# Tuning a minibinder against ribose 5-phosphate isomerase

Target, ribose 5-phosphate isomerase: MKIAIGNDHTGVEMKNAIVEYLEDNGYEVINIGTDTPESVDYPDYGFKVGELVVNKTADLGIVICGTGVGISIAANKVKGIRAALCNETTVAKLVREHNNANVLALGARLLANHKALWIVQEFLDTQFDAGRHAKRVTKLDNY

Starting minibinder: SRFNFDPIERKVAALVYNQVRKEVLEGVGKVKTEMALFEFMQGIRKHNYGFIKALHRAGKITKKQKETLAAYLRAVMKDFQDKLQ

Every structure and every effect on binding described here is a computational prediction, not a measurement.

## 1. M35E+Q42N

Set against the starting sequence, the M35E+Q42N variant is predicted to be a weaker binder. Both mutations lie in the binder's helix 2, and both preserve the local contacts: E35 rests against target H114, while N42 still touches target Y21 and hydrogen-bonds to N25. Elsewhere, binder F38 loses target Q121, and binder L37 and Q85 reach target W118. Keeping the same partners does not guarantee an equally good fit, though the cost cannot be assigned to either mutation. The start remains the parent sequence, on which the next design is built.

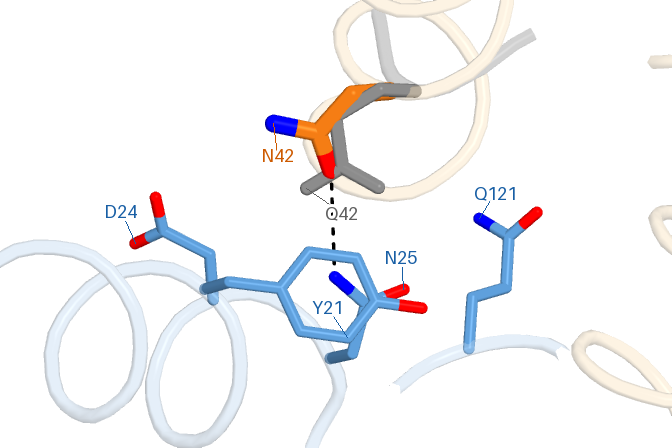
Q42N beside target Y21, D24, N25 and Q121, with the old side chain in gray, the new one in orange and target residues in blue. Dashes in these pictures mark polar contacts in a single prediction; a bond that most other predictions lack is treated as absent in the text.

## 2. E34Y+R45Y

When binding is modelled for E34Y+R45Y, the pair hurts it badly. In helix 2, Y34 leans on target W118 as the glutamate does. The parent's R45 lies against target N25 and Q121 and forms a salt bridge with D125, whereas Y45 keeps only N25, adding a hydrogen bond to its backbone. Binder Y49 also loses target N25. A neutral tyrosine cannot replace the charge pairing, which is a likely cause, although E34Y may contribute.

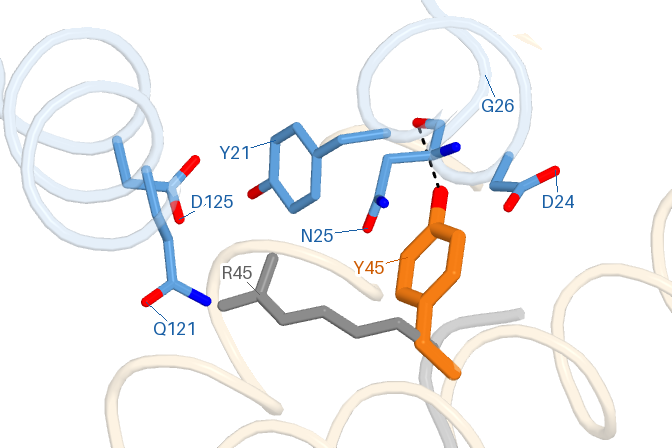
R45Y with target Y21, D24, N25, G26, Q121 and D125.

## 3. R45E+K78E

If R45E+K78E is introduced, binding is expected to weaken sharply. In the parent sequence, R45 on helix 2 pairs with target D125, and K78 on helix 3 with target E122. Reversing both charges would point acids at acids, so repulsion is a reasonable inference. The variant cannot be placed reliably on the target, leaving its contacts unknown.

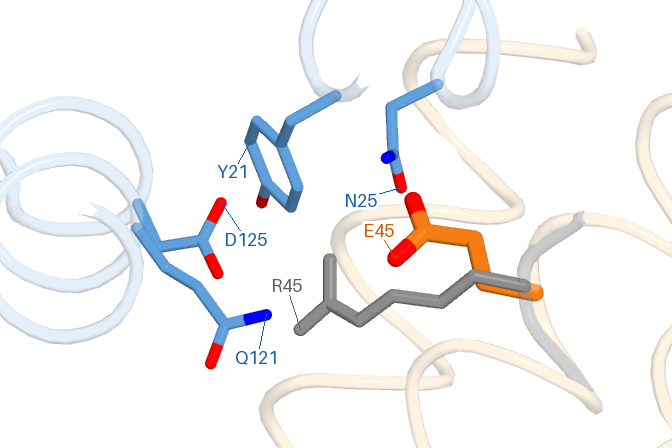
R45E, laid onto the parent's pose, near target Y21, N25, Q121 and D125.

## 4. Q42M+E67D

With Q42M+E67D in place, the binder plausibly binds better, according to the prediction. On helix 2, M42 gives up the glutamine's hydrogen bond to target N25 but stays against Y21, and binder Y49 gains target D24. On helix 3, D67 remains near the like-charged target E28. A flexible, nonpolar methionine may suit the tyrosine ring, and the shorter acid may ease repulsion, but their effects are not separated. Both mutations enter the parent sequence.

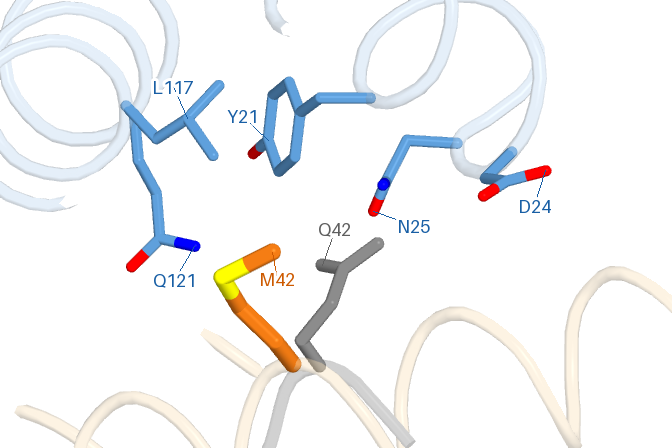
Q42M among target Y21, D24, N25, L117 and Q121.

## 5. K46H+K78F

Carrying K46H+K78F, the binder is predicted to be far weaker than the parent sequence. The mutations remove the lysines that form salt bridges with target D24 (from K46, helix 2) and E122 (from K78, helix 3). Histidine is mostly neutral and phenylalanine is uncharged, so neither is likely to complement these acids. No dependable bound arrangement emerges to check that reading.

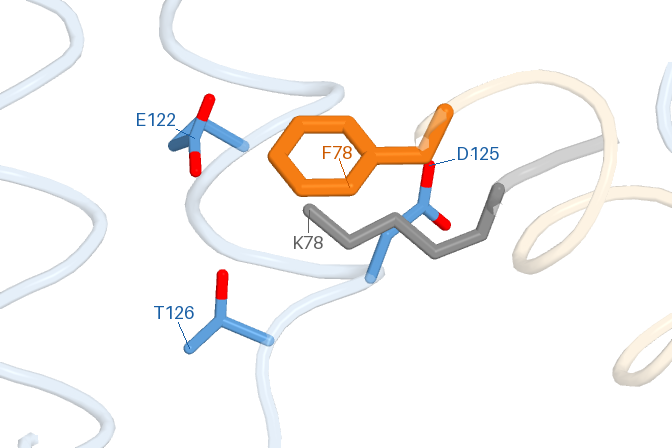
K78F near target E122, D125 and T126.

## 6. L84Y

Compared with the parent sequence, the L84Y variant is a stronger predicted binder. Position 84 sits at the end of the binder's helix 3, where neither leucine nor tyrosine makes lasting contact with the target. The contacts therefore do not explain the gain; an effect on the binder's own fold is one possibility. L84Y is carried forward alongside Q42M+E67D.

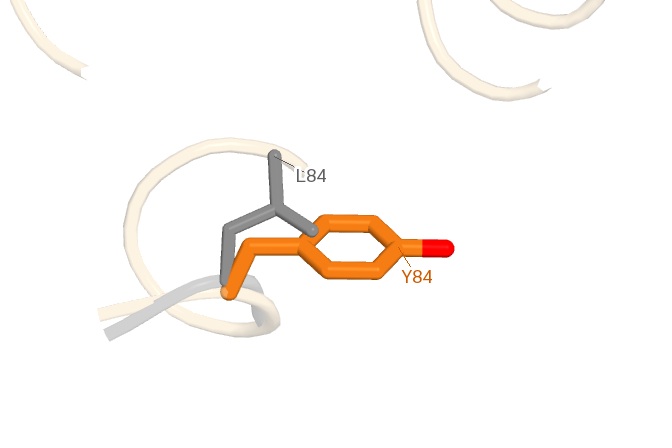
L84Y, with no target residue close enough to draw.

## 7. R74V+Q85K

Evaluated computationally, R74V+Q85K greatly harms binding. From helix 3, the parent's R74 hydrogen-bonds to the backbone of target N25 and to Y27, and also lies against that tyrosine. Valine has neither the reach nor the side-chain donors to do this. Q85, the binder's terminal residue, has no consistent partner, so R74V is the likelier culprit. It is not tested alone, however, and the variant's placement is uncertain.

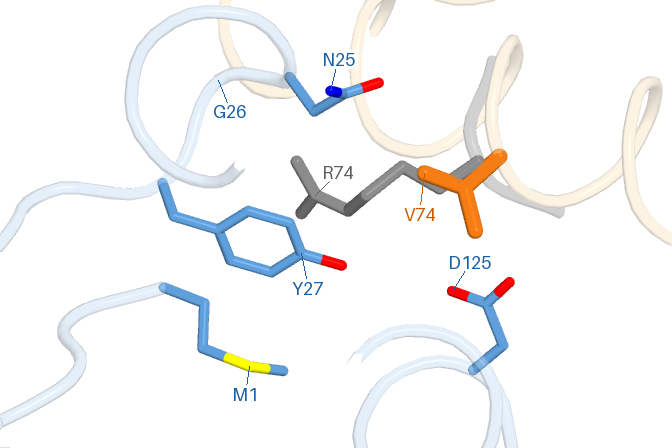
R74V with target M1, N25, G26, Y27 and D125.

## 8. M35K+F38V

Introducing M35K+F38V is expected to weaken binding severely. On helix 2, K35 still touches target H114. The parent's F38 spans target L117, W118 and Q121, but the small V38 reaches only W118. Other contacts rearrange: binder M42 picks up target L117, for example, while the parent's salt bridge from K63 to target E28 disappears. Losing the broad aromatic surface may matter most, though this pair alone cannot establish that.

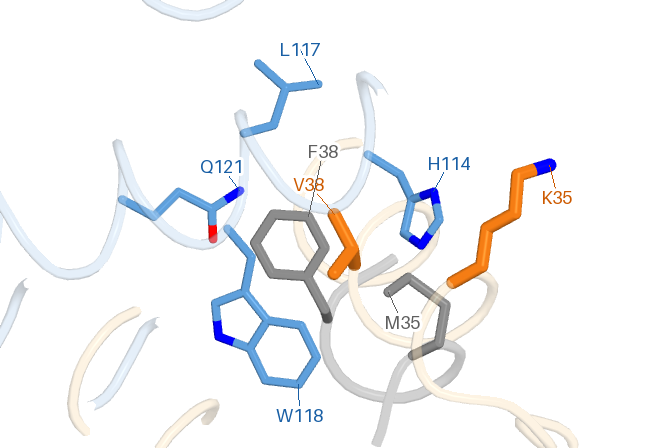
M35K+F38V facing target H114, L117, W118 and Q121.

## 9. F38V

With only F38V in place, the modelled binder plausibly binds much worse. Valine again keeps target W118 and loses L117 and Q121. New contacts from binder M42 to target L117 and binder Q85 to target W118 do not make up the difference. F38V is thus sufficient for a large loss without M35K, probably because valine underfills the space the ring occupies.

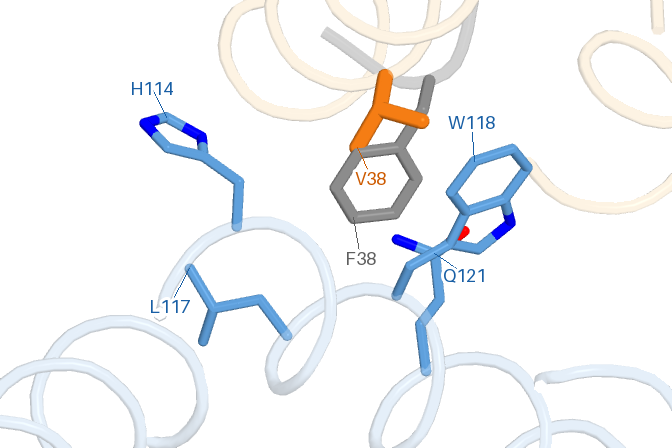
F38V beside target H114, L117, W118 and Q121.

## 10. R45K+K63M

Carrying R45K+K63M, the design is probably a far weaker binder than the parent sequence, as computed. K45 retains the salt bridge to target D125 and the contact with N25, and adds a hydrogen bond to Y21, but no longer touches Q121. On helix 3, M63 forfeits the salt bridge to target E28, and binder Q81 loses its hydrogen bond to target Q121. Arginine's broad tip may matter beyond its charge, or the loss of K63 may be costly, or both.

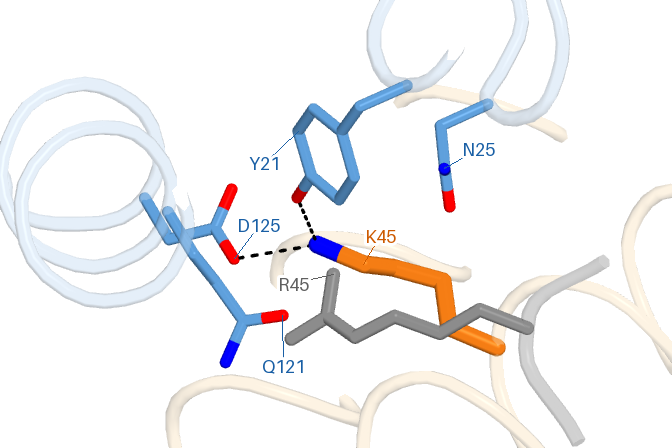
R45K with target Y21, N25, Q121 and D125.

## 11. M35E+K63E

The M35E+K63E variant, set against the parent sequence, is predicted to bind more weakly. Binder residue 35 switches from target H114 to W118, and residue 63 trades its salt bridge with target E28 for no stable contact. Glutamate is an unlikely partner for E28 and may suit the aromatic residues near position 35 less well than methionine. M35E also appears in design 1, but neither design isolates it.

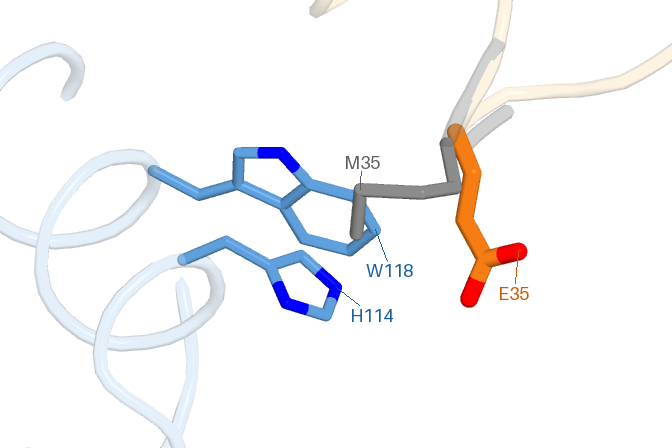
M35E near target H114 and W118.

## 12. F38D

Modelling F38D indicates heavy damage to binding. Aspartate holds none of the phenylalanine's contacts with target L117, W118 and Q121, and the binder shifts on the target. Along helix 2, binder E34, M35 and M42 lose target W118, H114 and Y21, respectively. Burying a short, charged side chain against a largely nonpolar patch is costly, which could explain why the disruption spreads to its neighbours.

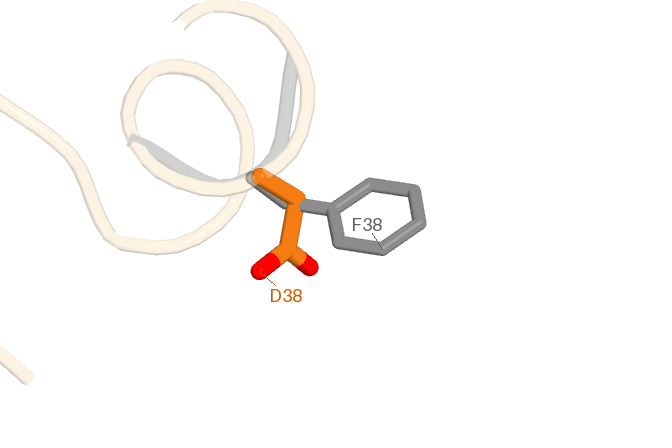
F38D, with the parent binder laid onto the new pose and no target residue near enough to draw.

## 13. F38I+K63R

If the binder takes on F38I+K63R, its predicted binding falls steeply. R63 preserves the salt bridge to target E28, while I38 keeps only target W118. Binder M42 gains target L117, but binder E34 loses target W118 and binder R74 loses its hydrogen bond to target Y27. The resemblance to F38V suggests that being hydrophobic is not enough at position 38: size and a flat shape seem to count too.

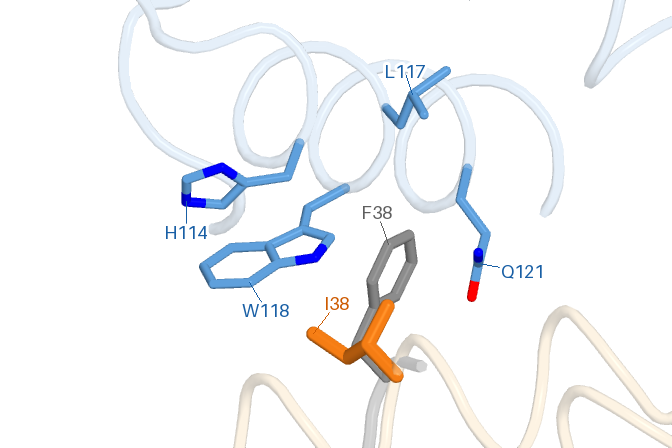
F38I facing target H114, L117, W118 and Q121.

## 14. L15E+E39L

With L15E+E39L in place, the prediction is that the binder plausibly holds the target better. Position 15, in helix 1, has no regular target partner before or after. On helix 2, L39 settles against target H114, which E39 does not steadily engage, and binder M42 gains target L117. An extended nonpolar face is an appealing explanation, although an indirect contribution from L15E cannot be excluded. Both mutations join the parent sequence.

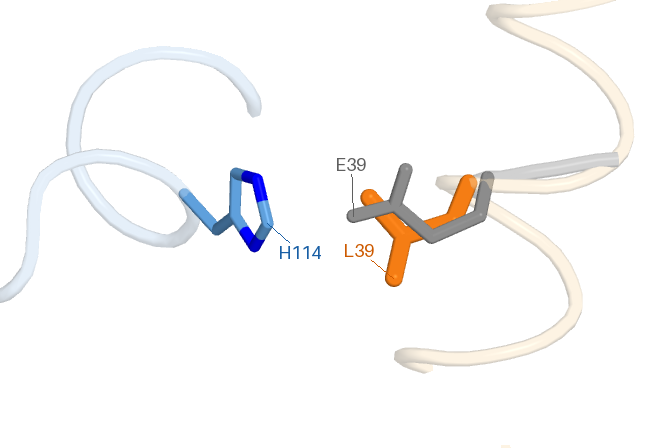
E39L beside target H114.

## 15. R45Y+K78M

Bearing R45Y+K78M, the binder is expected to be much weaker than the parent sequence. Both original residues meet target D125, R45 through a salt bridge and K78 by lying against it. Neutral replacements remove the positive charge facing this acid, a probable reason for the loss. The modelled complex is too uncertain to say where the new side chains go.

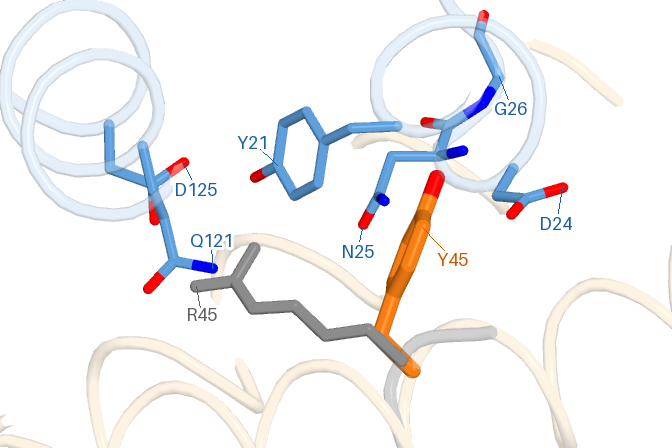
R45Y, laid onto the parent's pose, with target Y21, D24, N25, G26, Q121 and D125.

## 16. R45N

Relative to the parent sequence, the R45N variant is computed to be a far weaker binder. Asparagine hydrogen-bonds to target N25 but loses the contact with Q121 and the salt bridge to D125. Binder Y49 also lets go of target N25, and a new salt bridge from binder K46 to target E20 brings no rescue. This single mutation shows that R45 matters in its own right, presumably through its combination of length and charge.

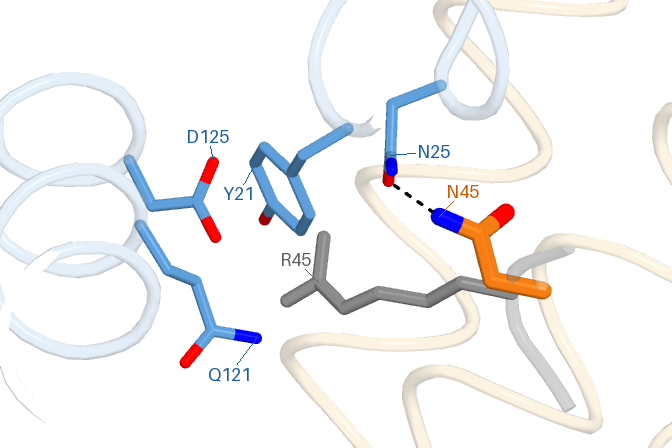
R45N among target Y21, N25, Q121 and D125.

## 17. M35L+F38R

In the computed assessment, M35L+F38R strongly impairs binding. L35 keeps the methionine's contacts with target H114 and W118, but R38 touches only W118. Binder E34 and L39 lose target W118 and H114, respectively, although binder K78 regains its salt bridge to target E122. The contacts point toward F38R: arginine is large, yet its flexible, charged side chain seems a poor substitute for a phenyl ring.

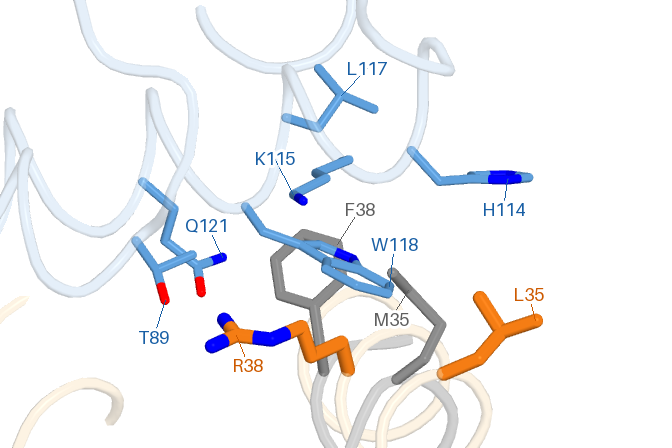
M35L+F38R with target residues including H114, L117, W118 and Q121.

## 18. F38Y+R45H

Once F38Y+R45H is introduced, binding is predicted to drop drastically. The mutations alter both the ring that covers target L117, W118 and Q121 and the arginine that pairs with target D125. No trustworthy placement is available for reading new contacts. A shorter, mostly neutral histidine would fit the other losses at binder position 45, but the tyrosine's share is unresolved.

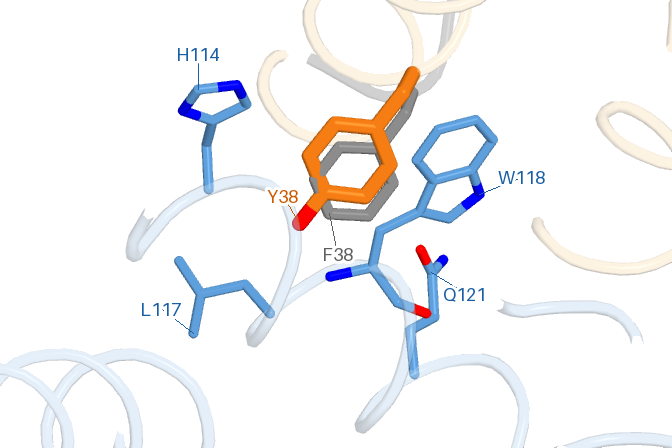
F38Y beside target H114, L117, W118 and Q121.

## 19. M35A+F38Y

With M35A+F38Y in place, the binder plausibly binds worse in the prediction. A35 keeps target W118 but loses H114. Y38 retains target W118 and Q121, loses L117 and forms a hydrogen bond to E122. Binder E34, L39 and Q81 also lose contacts, and binder D82 comes near the like-charged target E122. The setback is smaller than in the other designs that change F38, suggesting that an aromatic ring preserves part of the fit, though the accompanying M35A clouds the comparison. The parent sequence stays unchanged.

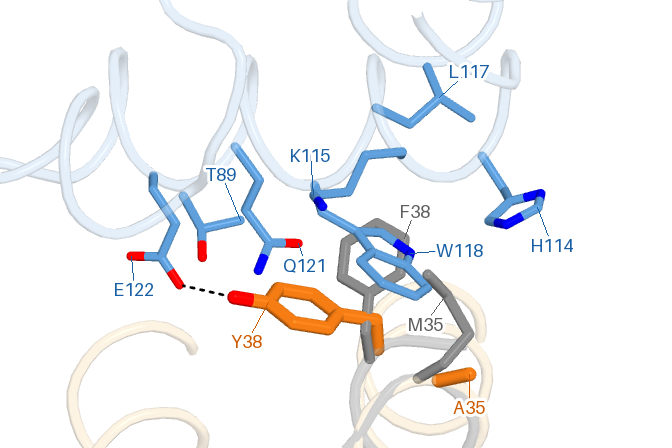
M35A+F38Y with target residues including H114, L117, W118, Q121 and E122.

## The resulting binder

The best overall is design 14, which carries L15E+E39L+Q42M+E67D+L84Y relative to the start. It is predicted to bind far better than the starting sequence, and its interface is modelled with confidence.

Final sequence: SRFNFDPIERKVAAEVYNQVRKEVLEGVGKVKTEMALFLFMMGIRKHNYGFIKALHRAGKITKKQKDTLAAYLRAVMKDFQDKYQ

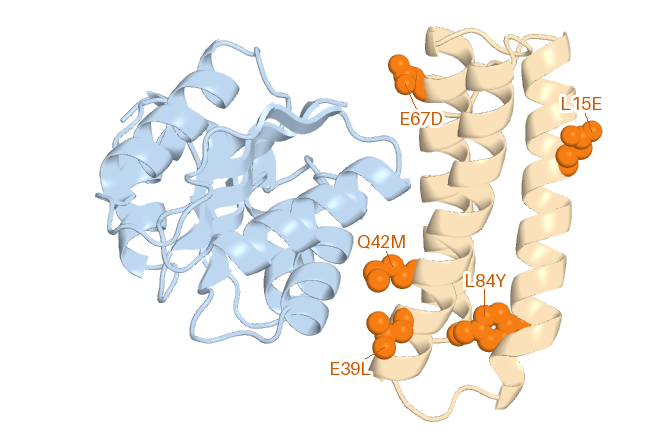
The whole final complex, with the target in pale blue, the binder in pale orange and side chains that differ from the start as orange spheres.

## What this target wants from a binder

The predictions favor a binder whose helix 2 presents phenylalanine at position 38, across target L117, W118 and Q121, and arginine at position 45, reaching target D125. Single mutations support the importance of both. Around the ring, they favor nonpolar side chains: M35 and L39 at target H114, and M42 at target Y21 and L117. The evidence for these comes from paired mutations and is less direct.

Paired mutations also suggest keeping long, basic side chains toward the target's polar surface: binder K46 at target D24, K63 at target E28, K78 near target E122 and D125, and R74 at the backbone of target N25 and the side of Y27. Tyrosine is favored over leucine at binder position 84, for reasons the contacts do not reveal.

The changes to avoid, on these predictions, are small, branched or charged residues at binder position 38, shortening or neutralizing R45, and removing or reversing the positive charges that face the target's acids.